Binder design against a Hypocreales CENP-V/GFA domain-containing protein

This site on a CENP-V/GFA domain-containing protein from Hypocreales mixes exposed hydrophobic side chains with serine hydroxyls and charges of both signs, many of them on loops. A 78-residue minibinder has to cover the nonpolar patches while giving any polar group it buries a partner. All structures and outcomes here are computed, and none is measured.

Target sequence: MATLAEGIPTLTGSCLCGSIKYQVTFPEESQWPPPSSACQCKMCRKFTASLIAQFLAIKIAMLTPEFSTFDTFREYESSVGVFRGFCIACGSSLSWRSLSFPDVVDIFIGTLDEKWLTENAYGTAKILATPNGFQAWLRHAIADVTNRLEGGVKYLGGATMEETL

Starting binder: GETVELEFKGKTFKIKPKFFYPLVVQDIVMRYADDGEPLSEEEAEELVREVVKLAGKTDVTEEEIKEIARNNLENANR

In silico complex, binder last:
Amino acid sequence: MATLAEGIPTLTGSCLCGSIKYQVTFPEESQWPPPSSACQCKMCRKFTASLIAQFLAIKIAMLTPEFSTFDTFREYESSVGVFRGFCIACGSSLSWRSLSFPDVVDIFIGTLDEKWLTENAYGTAKILATPNGFQAWLRHAIADVTNRLEGGVKYLGGATMEETL
Amino acid sequence: GETVELEFKGKTFKIKPKFFYPLVVQDIVMRYADDGEPLSEEEAEELVREVVKLAGKTDVTEEEIKEIARNNLENANR
Repeated sequence: MATLAEGIPTLTGSCLCGSIKYQVTFPEESQWPPPSSACQCKMCRKFTASLIAQFLAIKIAMLTPEFSTFDTFREYESSVGVFRGFCIACGSSLSWRSLSFPDVVDIFIGTLDEKWLTENAYGTAKILATPNGFQAWLRHAIADVTNRLEGGVKYLGGATMEETL
Repeated sequence: GETVELEFKGKTFKIKPKFFYPLVVQDIVMRYADDGEPLSEEEAEELVREVVKLAGKTDVTEEEIKEIARNNLENANR
């Protein structure tokens, strides 16, 4: 368990335009840090417009408010039972969820407020940005560019299967 | 982690049964596309049936099987 100098933070984040604003709380010490993972599949790249999609697995009960309460929040069902959430006002990619884990939403780390990232309040940035869950679809990694993240269980394909490095 | 093996068209996959089966299908279909051996619609439907069987699902309709196969092929071949 990662230890922070000032205790467990309440994380905050938003879409680019600010119409969607959220908090993540960690009622129990054992829930910190949340699983942090990465994916380089084609769909994640298209949805995030980024080479590596990085996200936190957050229990919906820890997220306030639920994204569905925002007028600008929409989901695209990219595959049966897989929903990719975004802001219709500014286009920000916010979330991924599947029926595999109905109580969990993956929240893209880039939507966290800079307080928790570049400003590194409470020493959170490295903890949040370093995978401790998994890195999926490394067979799509661009050699010497996107295969440099350390941490987590590294999968050549999806996390649905045991094909690890 | 717990895994179940699936052999399909000359490849063996160690599948984690906790995942919702269409997500498992999507990853396998993408693997065949990546290997330059994209599945036909009929082969993808066969794959869906095999994964459904491994997941212990008995209430998946033919319409759902076809939709999952088609959607996953479209995603993988884009």

The binder presents a strand, the following loop and its first and third helices. Each design is compared with the parent sequence, the best one so far.

1. With F20->V, in the loop before helix 1, predicted binding is weaker. The phenylalanine lies against target V80, L99 and S100 and makes a backbone hydrogen bond to S100. Valine only touches S100, so the smaller side chain probably leaves this patch underfilled.

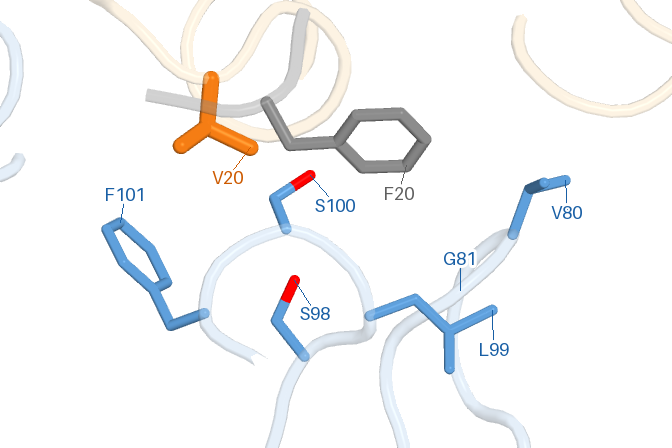
F20->V near target V80, L99 and S100, with the old side chain gray, the new one orange and target residues blue. Dashes in these pictures mark polar contacts in a single prediction; the text goes by what most predictions agree on, which may be fewer bonds.

2. N71->F, in helix 3, is computed to be strongly unfavorable. The ring spreads over target E77 through V80, but the asparagine's hydrogen bond to the S78 backbone is gone, as is the one from binder N75 to target S79. Nonpolar contact seems a poor replacement for these bonds.

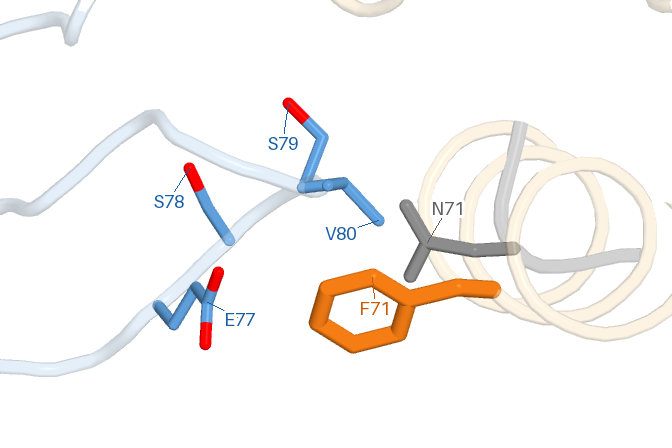
N71->F beside target E77, S78, S79 and V80.

3. K14->R in strand 2, V24->I in helix 1 and I68->V in helix 3 are made together, and the modelled interface improves. Each position keeps its role: 14 pairs backbone to backbone with target E162, 24 rests on T160 and 68 on V80. Target M161 gains binder I15 as a neighbor and loses I28. The contacts do not clearly explain the gain or single out a substitution. All three enter the parent sequence.

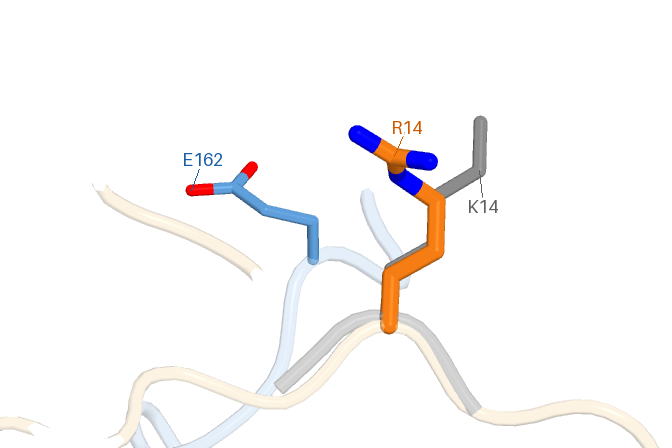
K14->R next to target E162.

4. Combining D35->Y in helix 1 with A76->E in helix 3 makes predicted binding much weaker. Tyrosine, like the aspartate, only grazes target R139. Glutamate keeps the backbone hydrogen bond to target K42 and adds a salt bridge with it. Elsewhere, binder K16 loses its salt bridge to target E162 and binder D27 leaves W137, which may outweigh the new charge pair.

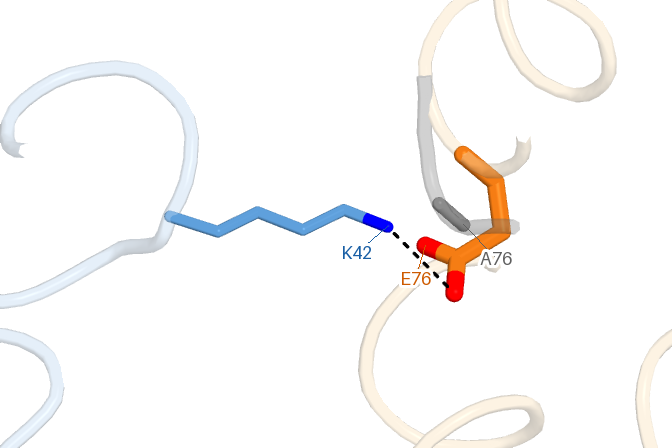
A76->E beside target K42.

5. With F19->I in the loop and L23->E in helix 1, the modelled interface deteriorates. Isoleucine holds target F101 and T160 but no longer reaches A159. Glutamate trades the leucine's contacts with target W96 and T160 for one with V82 and hydrogen bonds to S98 and S100. The salt bridge from binder K16 also breaks. Either substitution could be responsible.

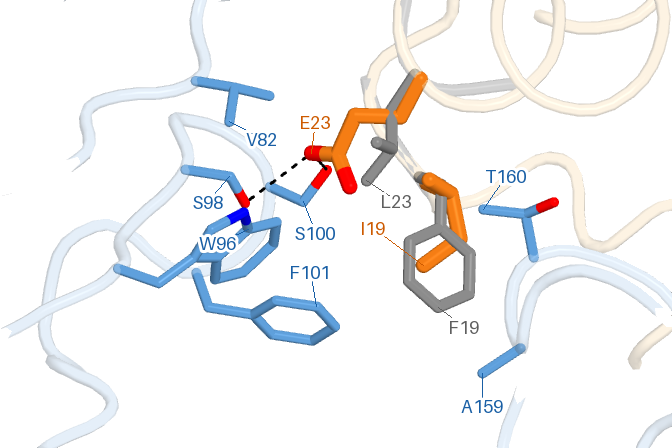
L23->E and F19->I among target W96, S98, S100, F101, A159 and T160.

6. F20->A in the loop, with I24->A in helix 1, is predicted to be very damaging. F20 covers target V80, G81, L99 and S100 in the parent, whereas alanine makes no lasting contact. A24 hardly reaches target T160. Removing so much nonpolar surface is the likely cost.

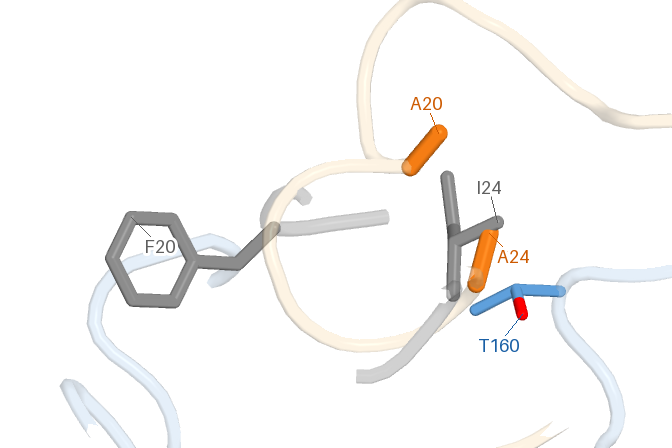
F20->A and I24->A with target T160, the old binder superposed on the new pose.

7. K16->E in the loop and P22->V in helix 1 leave predicted binding far weaker. The lysine hydrogen-bonds to target Y155 and the A159 backbone and forms a salt bridge with E162. Glutamate retains only the backbone pairing with T160. Valine just brushes target V80, on which the proline rests, and binder F20 slips off V80 and L99. An acid near target E162 is a plausible cause, though the paired change prevents a firm assignment.

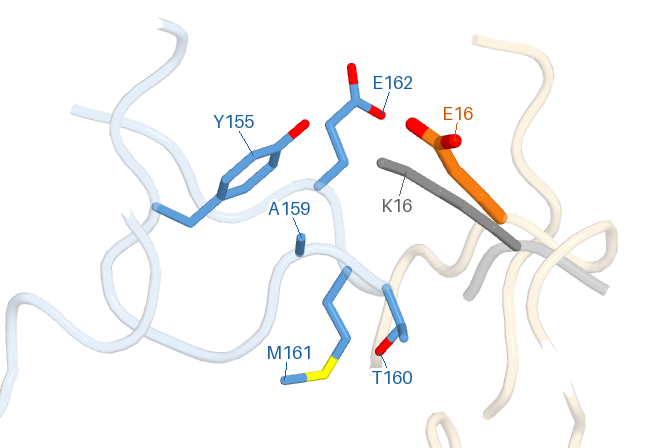
K16->E near target Y155, A159, T160 and E162.

8. R31->W, in helix 1, is computed to be highly unfavorable. The arginine lies along target R139, despite their like charge, and forms a salt bridge with E163. The tryptophan design has no reliable placement on the target. Lost charge pairing or the rigid ring's bulk could account for this.

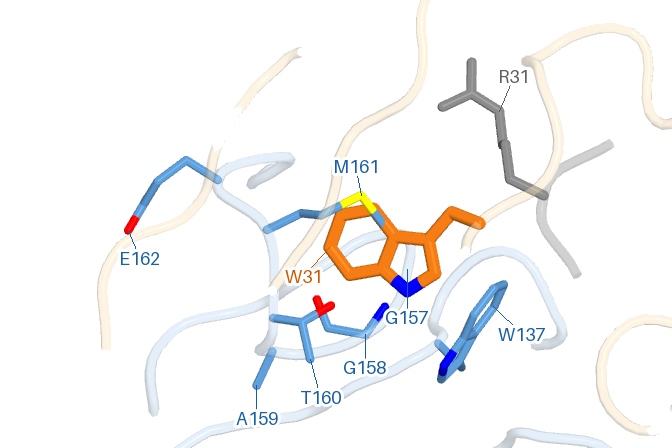
R31->W near target W137 and G157 through E162, the variant superposed on the earlier pose.

9. P22->A, early in helix 1, is predicted to be advantageous. Alanine rests on target V80 as proline does, while binder I28 regains target M161 and binder D35 forms a salt bridge with target R139. Replacing the rigid proline may let the helix settle more closely. The parent sequence now carries A22.

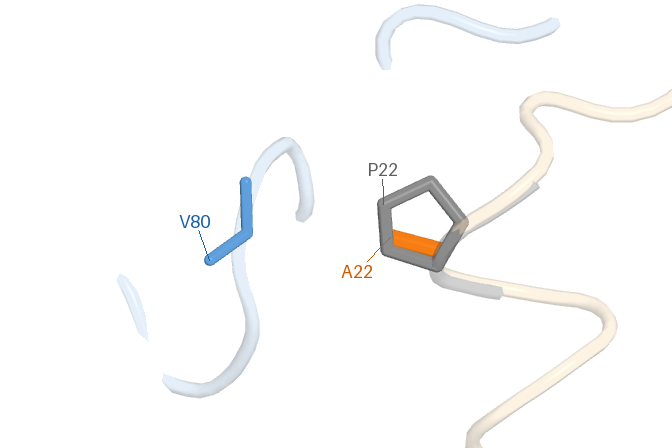
P22->A against target V80.

10. When F20->V in the loop is paired with N71->F in helix 3, the modelled interface deteriorates sharply. Valine keeps target L99 and S100 but gives up V80 and G81. F71 touches target M43 and S78 without the backbone hydrogen bond, and binder N75 again loses its bond to S79. This agrees with the results for each substitution alone.

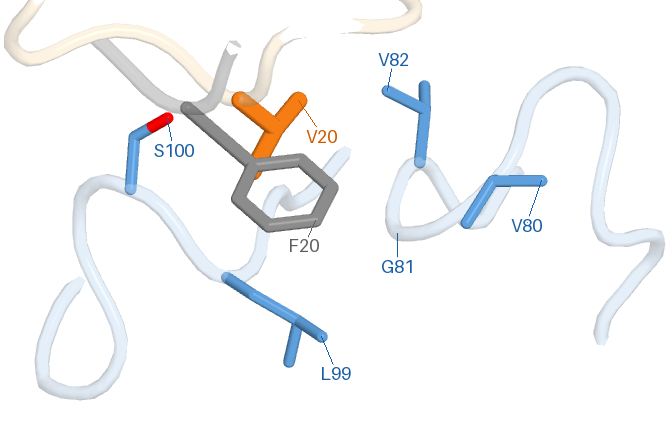
F20->V near target V80, G81, L99 and S100.

11. I15->S in strand 2, with K18->L and F20->R in the loop, is predicted to be severely damaging. In the parent, I15 lies on target M161, K18 skims S100 and F101, and F20 covers the patch around V80 and L99. No dependable pose emerges, so the new contacts are unknown. Putting polar side chains at two hydrophobic contact positions is a reasonable suspect.

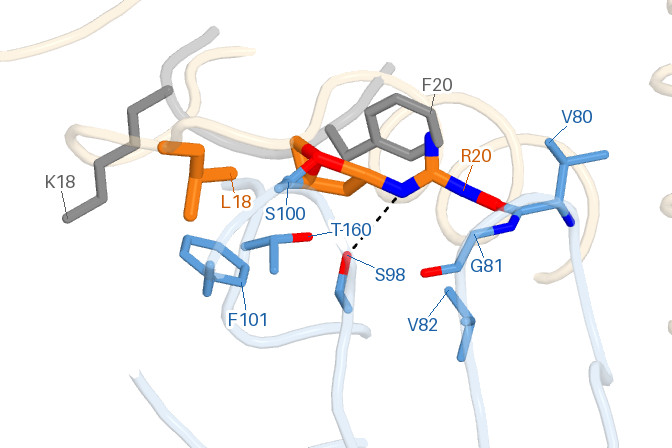
F20->R and K18->L near target V80, S98, S100 and F101.

12. F20->V in the loop, with L23->E in helix 1, is predicted to be tolerated, scarcely differing from the parent sequence, which stays. Valine again gives up target V80 and G81. This time glutamate preserves the leucine's contacts with target W96 and T160, while adding V82 and hydrogen bonds to S98 and S100. Those bonds may offset the loss of the ring.

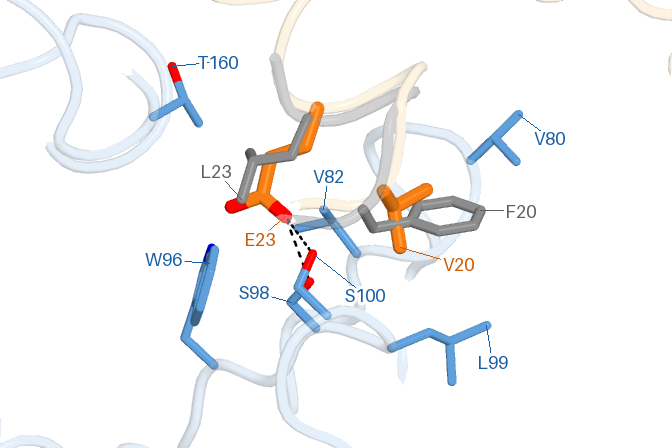
L23->E and F20->V among target V80, W96, S98, S100 and T160.

13. With E2->K, at the N-terminal end, and L23->E, in helix 1, predicted binding is stronger. Neither residue at position 2 steadily touches the target. E23 lies on target W96 and T160, as leucine does, and its carboxylate hydrogen-bonds to S98 and S100. This makes E23 the likelier contributor, although it is not tested alone. Its benefit may depend on keeping its neighbors, since design 5, with I19, loses the W96 and T160 contacts. Both substitutions pass into the parent sequence.

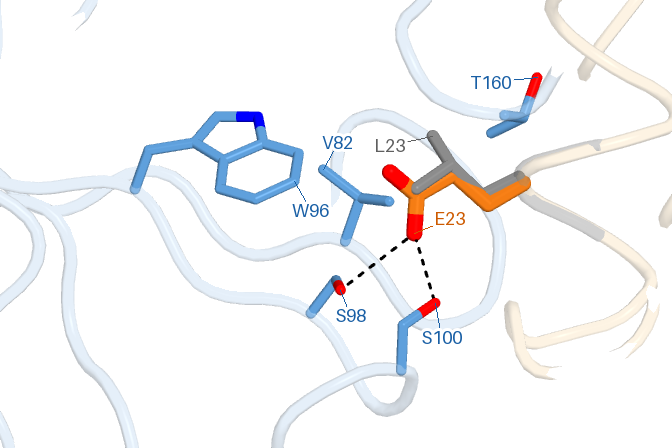
L23->E among target W96, S98, S100 and T160.

14. E23->F and M30->E, both in helix 1, are computed to be very unfavorable together. Phenylalanine still touches target W96 and T160, but its side chain cannot hydrogen-bond to the serines. E30 keeps the methionine's contact with target W137 and forms a salt bridge with K42, while binder K16 loses its bridge to E162. Unpartnered serine hydroxyls may explain part of the decline.

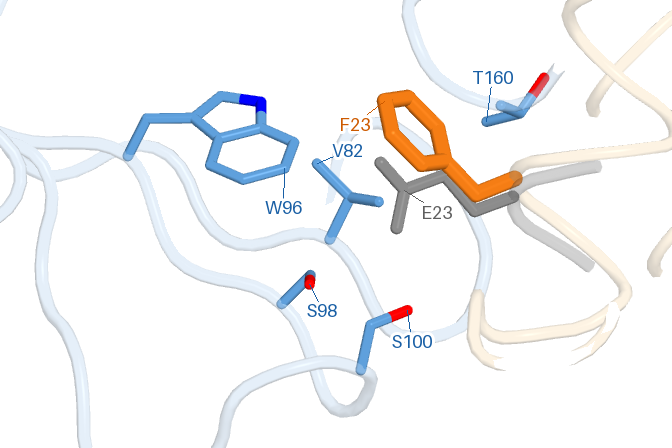
E23->F among target W96, S98, S100 and T160.

15. Under Q26->F and I28->F, both in helix 1, the modelled interface deteriorates. F26 stays on target M43 but lacks the glutamine's hydrogen bond to S79. F28 meets target M161 more fully than isoleucine does, yet binder F13 loses M161, and the salt bridge from binder K16 breaks. The added rings appear to cost more than they contribute.

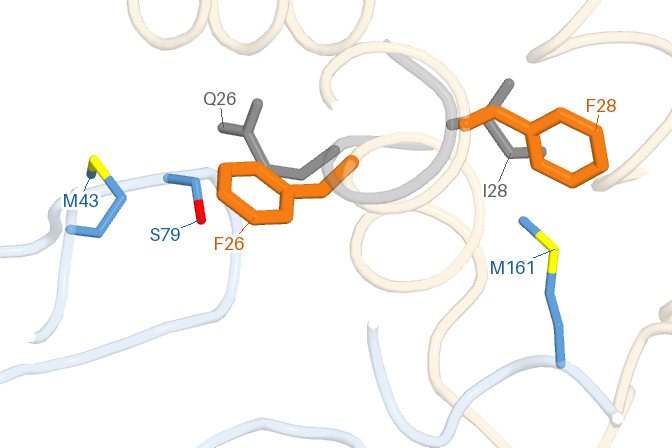
Q26->F and I28->F near target M43, S79 and M161.

The best binder overall is design 13, carrying E2->K, K14->R, P22->A, L23->E, V24->I and I68->V. Its interface is modelled with confidence, and its predicted binding is far stronger than that of the starting binder.

Final binder: GKTVELEFKGKTFRIKPKFFYAEIVQDIVMRYADDGEPLSEEEAEELVREVVKLAGKTDVTEEEIKEVARNNLENANR

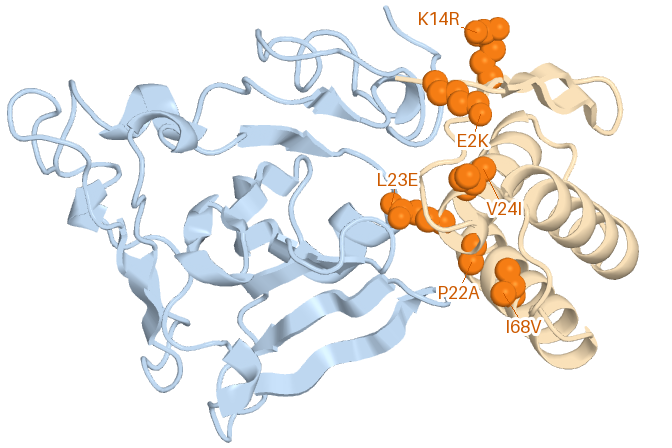
The final complex, with the target pale blue, the binder pale orange and side chains that differ from the start as orange spheres.

The predictions favor a binder with an aromatic ring at position 20, over target V80, G81, L99 and S100, and a small alanine at 22 beside V80. Binder F19 and I24 supply nonpolar cover around target T160, and F13 and I15 cover M161. Position 23 appears best served by a glutamate that lies along target W96 and reaches S98 and S100. Binder N71, N75 and Q26 provide amides for target S78 and S79. Basic residues at 16 and 31 meet target E162 and E163, while binder D34 and D35 face R139.

The models disfavor shrinking F20 without compensation and placing aromatic rings at 31 or 71. On weaker evidence from combined substitutions, they also argue against rings at 23 and 26, an acid at 16, and acids at 30 or 76, whose new salt bridges to target K42 come with the loss of the one from binder K16 to target E162.